Substitutions in a minibinder against NusB

The target is the transcription antitermination protein NusB from Acetobacter.

Target sequence: MAVQTHTPQRPRTAARLAAVQALFQIDQNADFADEVIQQFIIYRFNAEQAQLSYEEGCVPSPDVQLFDSVVKKALLHRGRITELLKETLPETWPVERLDPVLRALFMASMGELLENSIPAPVLINEYMDIAHGFFSGDEPKLVNGVLDTITTKLQADTKGHNAD

Starting binder sequence: SEDEDEEVEELRERARRLFRIARAGLRNPSSPEERVEAYLLFFDGISLALSAGFSFEEIREIAEEFR

Here is the predicted structure of the unmutated complex.
Amino acid sequence: MAVQTHTPQRPRTAARLAAVQALFQIDQNADFADEVIQQFIIYRFNAEQAQLSYEEGCVPSPDVQLFDSVVKKALLHRGRITELLKETLPETWPVERLDPVLRALFMASMGELLENSIPAPVLINEYMDIAHGFFSGDEPKLVNGVLDTITTKLQADTKGHNAD
Amino acid sequence: SEDEDEEVEELRERARRLFRIARAGLRNPSSPEERVEAYLLFFDGISLALSAGFSFEEIREIAEEFR
Repeated sequence: MAVQTHTPQRPRTAARLAAVQALFQIDQNADFADEVIQQFIIYRFNAEQAQLSYEEGCVPSPDVQLFDSVVKKALLHRGRITELLKETLPETWPVERLDPVLRALFMASMGELLENSIPAPVLINEYMDIAHGFFSGDEPKLVNGVLDTITTKLQADTKGHNAD
Repeated sequence: SEDEDEEVEELRERARRLFRIARAGLRNPSSPEERVEAYLLFFDGISLALSAGFSFEEIREIAEEFR
């Protein structure tokens, strides 16, 4: 295949934003993950269907495989993510008082970090961009600090993996 | 083109409307379900503005025009 010189605008960013929304919805409504994922794929990501049924909130051509992966990785690692988040958050940001959008953002981003599939700085920049869409306060700085600390913890764990 | 500019402006206005409705629901929810719906409308506003080509900084500005 010839090198693709132009991809659809921001399909990976759109996928990550959609994943945060899906995780928020699963968390807040106690919905079944498989049903939420299919709702997004069938109704929000289909260009024709999105225009007809999601007129007020269409998502630009998202990377569907990335979306599915981010949601599933977050749910697979939910327990460990929760533990790491509680260990890493400063005392001024207790987990139980996080904005639910911010909690969903950490679920998505930390699930990707735990799978170690792309460079951490790339992931952190993506999720900081998304955080800037929702928050004008200190939340993007919190996202950067927490994800950077998690990255360092994960690198330390890998380095000490064979110590036992 | 003029048609593309008008389409972008329509998307911007629709996003602004979604943010206004969402903020009203977040400020005075009559139920926990209404609060969740307000958050989902906020997501819809961001998604719509992103599809129109706005950066996340610009999306934040649109969302705050009617504080």

Every structure and every change in binding described here is predicted by computation, and none has been measured.

1. What happens with E10R+Y39R, in the binder's first and second helices? Result: The pair is predicted to improve binding and becomes the working design. Binder Y39 lies against target F24, P100 and V101 and hydrogen bonds to D99. Arginine keeps the F24 and V101 contacts and forms a salt bridge with D99, while the binder's new R10 only grazes target E56. The pose shifts, and the backbone of binder L40 gains a hydrogen bond to target Q21. Charge pairing may help, but neither substitution can be credited separately.

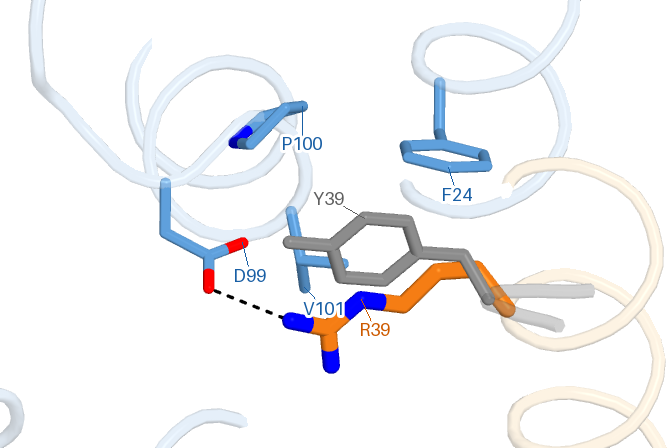
Y39R with target F24, D99, P100 and V101, showing the old side chain in gray, the new one in orange and target residues in blue. These views use one predicted model apiece and draw its polar contacts as dashes; the text counts only contacts that most of the models share.

2. How does E7L+L40Y, again in helices 1 and 2, compare with the new working design? Result: Predicted binding is greatly reduced. Leucine at 7 removes a like-charge approach to target E56 but makes little contact of its own. Tyrosine at 40 still meets target F24, reaches Q25 and hydrogen bonds to N29, yet the backbone bond to Q21 is lost. The larger ring may fit poorly here despite its added contacts.

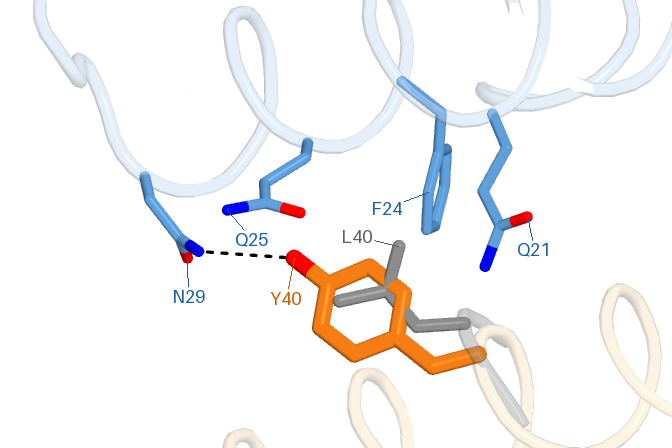
L40Y with target Q21, F24, Q25 and N29.

3. Suppose tyrosine returns to helix 2 and an acid in helix 3 is shortened: what does R39Y+E64D do? Result: Predicted binding is essentially unchanged, and the working design stays. Binder Y39 trades the salt bridge with target D99 for a hydrogen bond and adds contact with P100 and F134, while D64 loses the hydrogen bond to target S136. In the shifted pose, binder R60 bonds to the backbone of target G133 and F134, but the bonds to target Q21 go. Gains and losses may cancel.

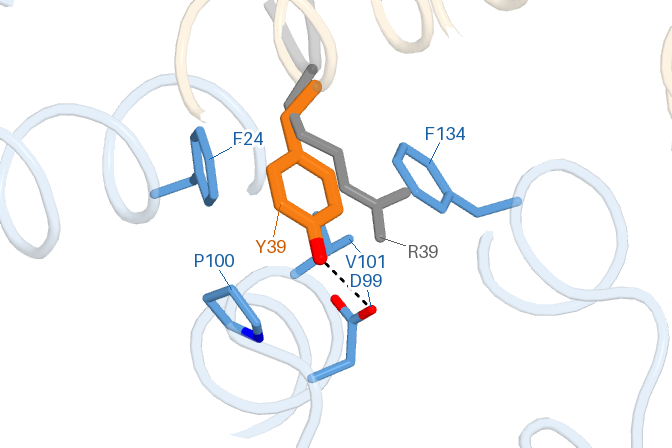
R39Y with target F24, D99, P100, V101 and F134.

4. What follows from V36Y+R39F+F43V, all along helix 2? Result: This variant is predicted to impair binding severely, and no reliable bound arrangement emerges. In the working design, binder V36 touches target F24 and Q28, and binder F43 nestles among target L17, V20, Q21, F24, V101 and F134. Valine probably cannot fill that largely hydrophobic pocket, though the new rings at 36 and 39 could also interfere.

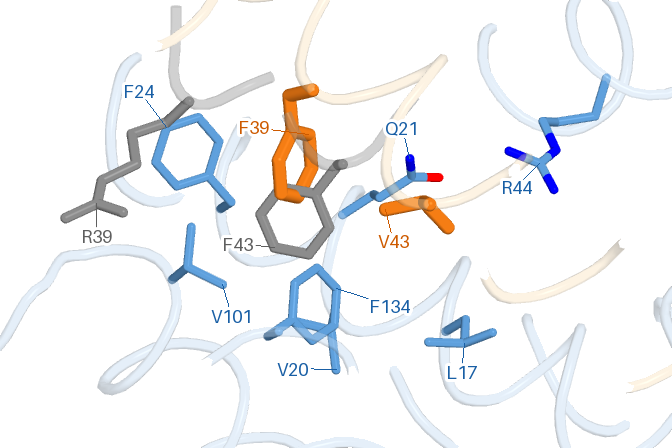
F43V and R39F with target L17, V20, Q21, F24, R44, V101 and F134.

5. How does the design respond to L40H+F56Q, in helices 2 and 3? Result: Predicted binding is reduced. Histidine at 40 keeps leucine's contacts and adds a side-chain hydrogen bond to target Q21, along with contact to Q25 and R44. Binder F56 covers target T13, D129 and I130, whereas glutamine retains only D129, and the pose moves. The lost aromatic surface may outweigh anything histidine offers.

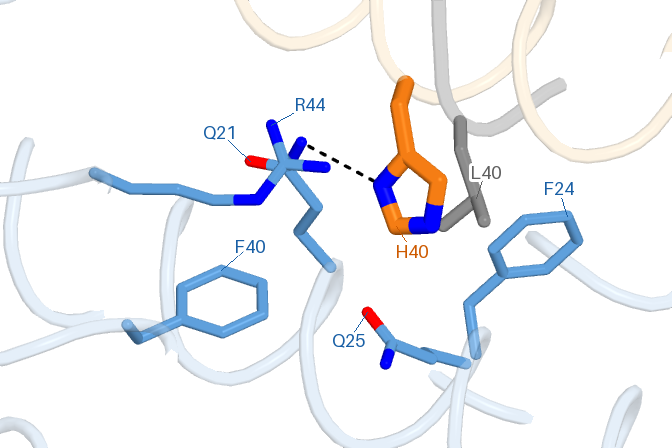
L40H with target Q21, F24, Q25, F40 and R44.

6. What about E7Y+R14K in helix 1, together with F43E in helix 2? Result: Predicted binding falls sharply, and the complex cannot be modelled with confidence. Binder E7 and R14 lie at the margin of the working design's interface, beside target E56 and Q51 respectively. F43E is the likelier cause, since it would put a carboxylate among the target's nonpolar L17, V20, F24 and V101, where shedding water is costly.

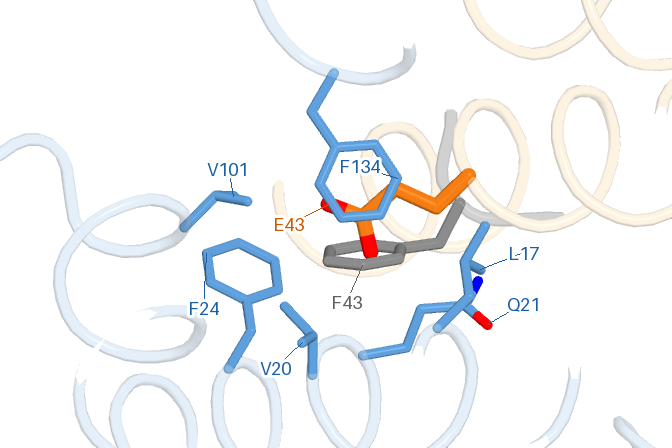
F43E with target L17, V20, Q21, F24, V101 and F134.

7. What comes of exchanging nonpolar residues for other nonpolar ones in helices 2 and 3, with I46L+L50A+F56L? Result: The substitutions are predicted to impair binding greatly. Leucine at 46 preserves the contacts with target L17, G133 and F134. However, alanine at 50 keeps target T13 but loses A14, and leucine at 56 gives up target T13 and I130. Binder F43 also parts from target L17. This surface seems to need size and shape as well as hydrophobicity.

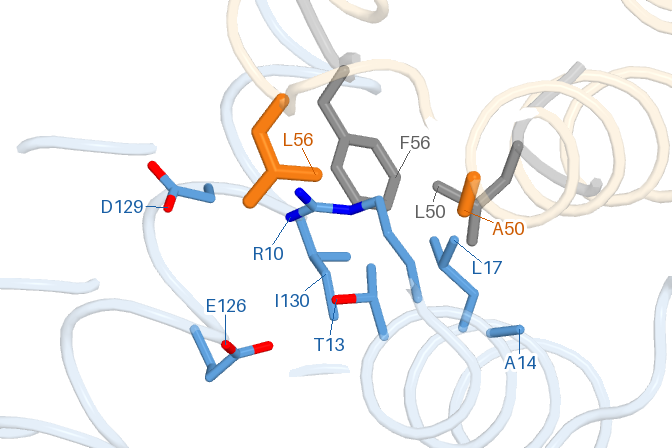
F56L and L50A with target R10, T13, A14, L17, E126, D129 and I130.

8. Where does F42I+I46V, on successive turns of helix 2, leave the design? Result: Predicted binding is reduced. Isoleucine at 42 touches target F134 as phenylalanine does, and valine at 46 keeps target L17 and F134 but loses G133. Binder S51 also leaves target P60. Losing the ring beside target F134 may matter, but these modest contact changes do not settle the cause.

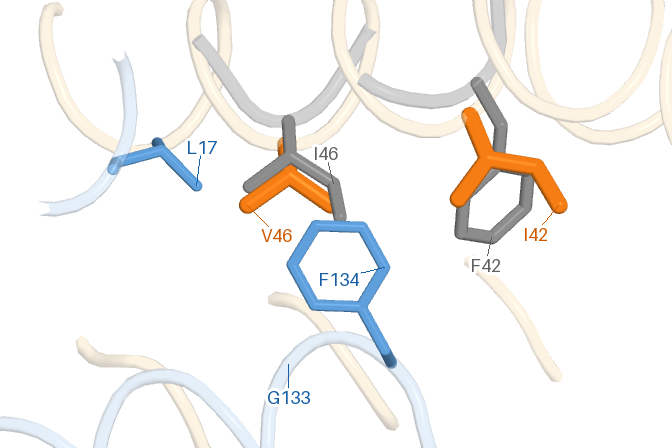
I46V and F42I with target L17, G133 and F134.

9. What is the effect of L40N+D44A in the middle of helix 2? Result: This pair is predicted to impair binding. Asparagine at 40 hydrogen bonds to target Q21 through its side chain, but leucine's backbone bond and its contact with target F24 disappear. Alanine at 44 can make neither aspartate's salt bridge with target R44 nor its hydrogen bond to Q21. The pose shifts, plausibly because nonpolar and charged anchors go together.

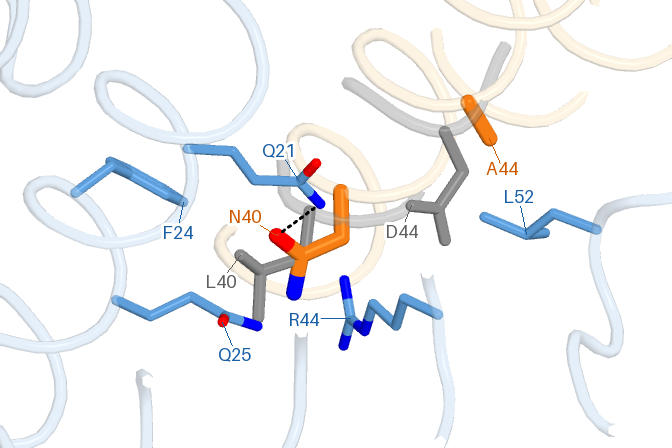
L40N and D44A with target Q21, F24, Q25, R44 and L52.

10. And L40D+L50V, also in helix 2? Result: Predicted binding is much reduced. Aspartate at 40 hydrogen bonds to target Q21 and Q25 but abandons F24. Valine at 50 keeps target T13 and exchanges A14 for R10 as the pose moves. The new polar bonds may not repay the loss of leucine's nonpolar contact, although either substitution could be responsible.

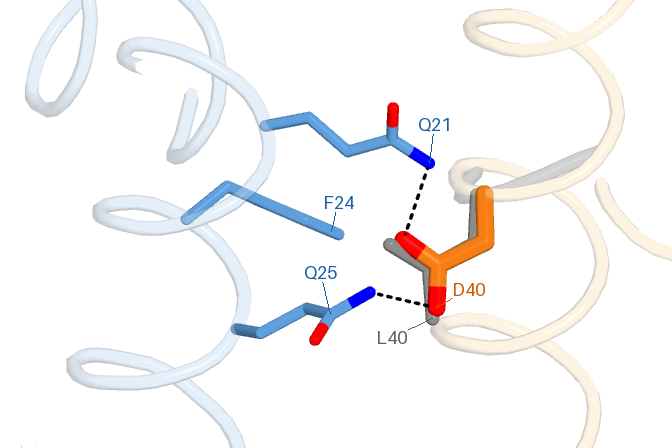
L40D with target Q21, F24 and Q25.

11. How does R39Q+F42Y, at neighboring sites on helix 2, fare? Result: Predicted binding is improved, and this variant becomes the working design. Glutamine at 39 stays against target F24 and V101 without the D99 salt bridge, so that bridge appears dispensable. Tyrosine at 42 keeps a ring beside target F134 and adds a hydrogen bond to the backbone of G133. Binder F56 gains target H132 and G133, and binder E57 also reaches H132. The hydroxyl is a plausible contributor, though it is not tested alone.

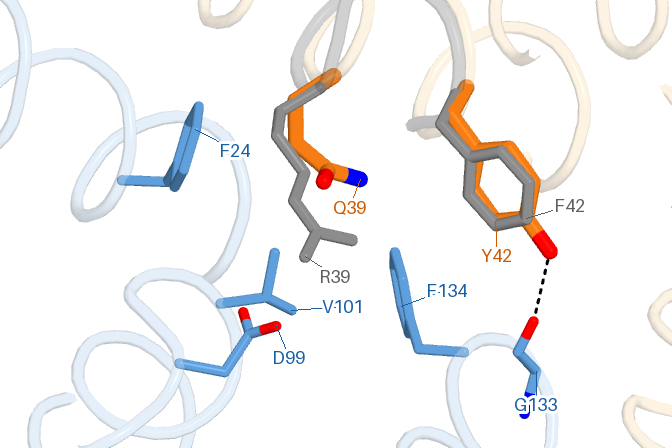
R39Q and F42Y with target F24, D99, V101, G133 and F134.

12. What if leucine replaces a phenylalanine in both helix 2 and helix 3, giving F43L+F56L? Result: A large loss of binding is predicted, with no dependable placement of the binder. In the working design, binder F43 fills the pocket by target V20 and F24, and binder F56 spreads from target T13 to I130 and H132. Leucine is hydrophobic but lacks a broad, flat face, which probably matters at one or both sites.

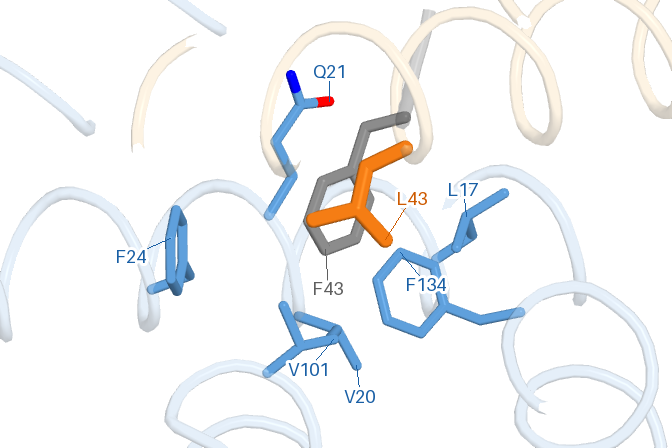
F43L with target L17, V20, Q21, F24, V101 and F134.

13. What does F56K+E57I do at the start of helix 3? Result: It is predicted to impair binding. Lysine at 56 forms a salt bridge with target D129, but approaches the like charge of target R10 and loses the ring's other contacts. Isoleucine at 57 gives up target H132. The pose shifts, drawing binder I46 away from target G133 and F134. An ion pair seems a poor exchange for broad aromatic contact here.

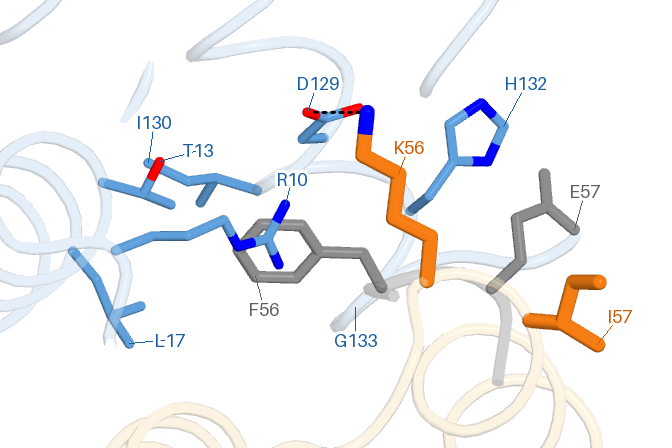
F56K and E57I with target R10, T13, L17, D129, I130, H132 and G133.

14. What happens when E7F+R60Y+E64I replaces charges in helices 1 and 3? Result: Predicted binding stays about the same, and the variant is not kept. Phenylalanine at 7 rests against target E56 and V59. Tyrosine at 60 lies along target G133 through S136 and hydrogen bonds to S136, but forfeits arginine's bonds to the backbone of H132 and F135. Isoleucine at 64 makes no lasting contact. Binder R10 and R14 gain salt bridges to target E56 and E55, a reminder that new contacts need not bring a net gain.

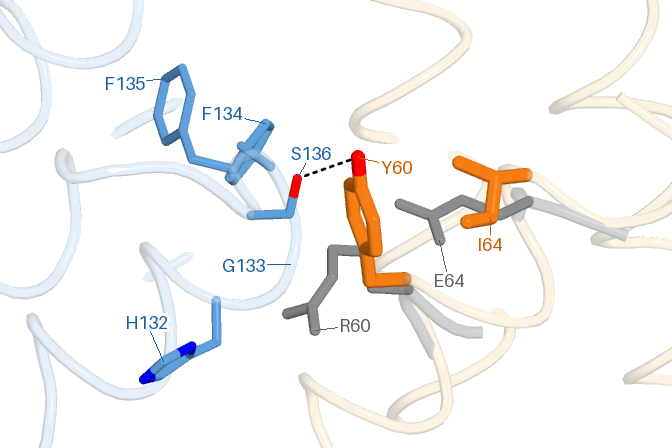
R60Y and E64I with target H132, G133, F134, F135 and S136.

15. How does L11I+L50M+F56H, with a substitution in each helix, turn out? Result: Predicted binding is strongly reduced. Isoleucine at 11 just brushes target C58. Methionine at 50 keeps target T13 but loses R10 and A14, and histidine at 56 holds only target H132. A smaller, more polar ring may cover this patch poorly, with the thinner contact at 50 adding to the cost.

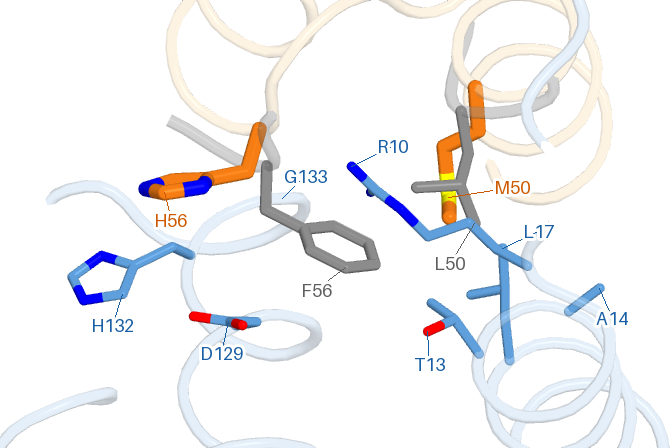
F56H and L50M with target R10, T13, A14, L17, D129, H132 and G133.

16. What about R14A+I46A+F54L, in helix 1, helix 2 and the loop before helix 3? Result: These substitutions are predicted to improve binding and are carried into the working design. Binder R14 has no stable target contact, whereas alanine sits against target Y54 and E55. Binder E7 now hydrogen bonds to target Y54, binder L11 touches that ring, and binder R17 forms a salt bridge with target E55. Alanine at 46 loses most of isoleucine's contacts, and leucine at 54 makes no steady one. A small residue at 14 may let helix 1 settle against the target, but the substitutions are not separated.

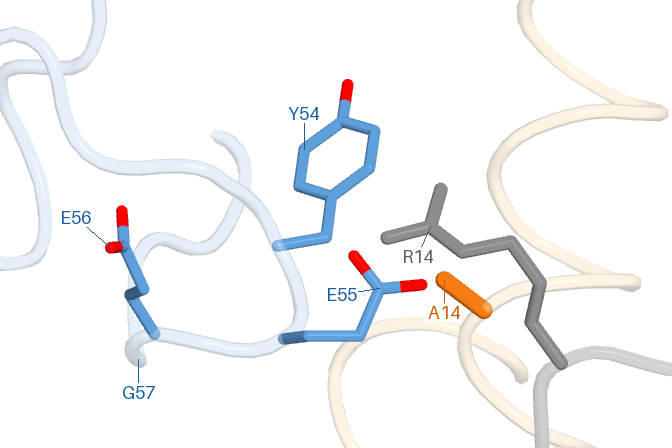
R14A with target Y54, E55, E56 and G57.

17. What follows from A14P+D44E, in helices 1 and 2? Result: Predicted binding is reduced. Proline at 14 loses target Y54 and E55, and binder E7 and L11 also leave Y54, perhaps because proline distorts the helix. Glutamate at 44 retains the negative charge but loses the bonds to target Q21 and R44, barely reaching target Y43. Reach appears to matter here as well as charge.

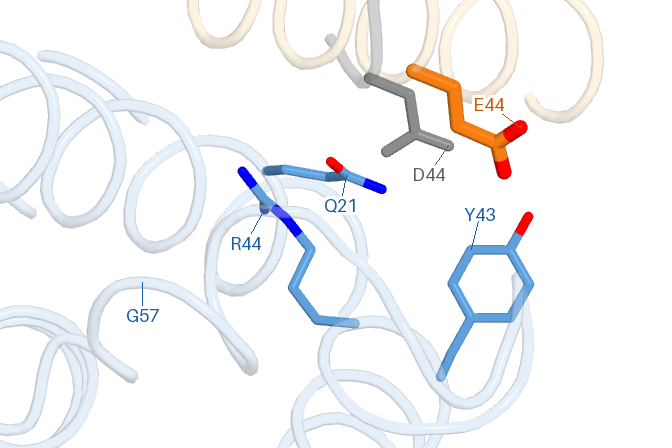
D44E with target Q21, Y43, R44 and G57.

18. How does A14V+F56H, in helices 1 and 3, compare? Result: The pair is predicted to impair binding severely. Valine at 14 meets target E56 instead of Y54 and E55, and binder E7 and L11 again lose target Y54. Histidine at 56 keeps target T13, D129 and I130 but loses L17, H132 and G133. A branched residue may crowd helix 1 away while the smaller ring covers less of the target.

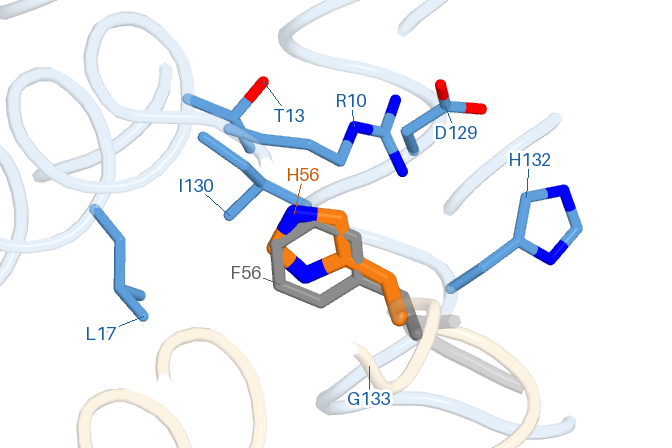
F56H with target R10, T13, L17, D129, I130, H132 and G133.

The best design overall is variant 16, which differs from the start by E10R+R14A+Y39Q+F42Y+I46A+F54L. Its predicted binding is greatly improved, and its interface is modelled with confidence.

Final binder sequence: SEDEDEEVERLREAARRLFRIARAGLRNPSSPEERVEAQLLYFDGASLALSAGLSFEEIREIAEEFR

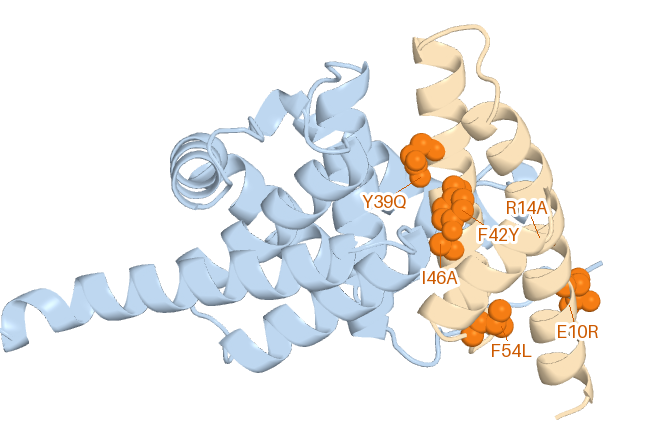
The whole final complex, with the target in pale blue, the binder in pale orange and side chains that differ from the start as orange spheres.

What, then, does this target want? Because substitutions are always made in groups, preferences at single positions are inferences. The predictions favor phenylalanine at binder 43, in the pocket of target L17, V20, F24, V101 and F134, and at binder 56, across target T13, I130 and H132. They favor leucine at binder 40 beside target F24 and at binder 50 beside target T13 and A14.

Around this core, they favor aspartate at binder 44 for target Q21 and R44, and tyrosine at binder 42 for the target's G133 backbone and F134 ring. Alanine at binder 14 goes with a further patch, where binder E7, L11 and R17 meet target Y54 and E55. Binder 39 accepts tyrosine, arginine or glutamine, and binder 46 can be as small as alanine in the final design.

The predictions argue against replacing either core phenylalanine or either of those leucines, shortening or lengthening the acid at binder 44, and placing proline or valine at binder 14. Above all, they disfavor giving up well-fitted nonpolar contact for an extra hydrogen bond or salt bridge.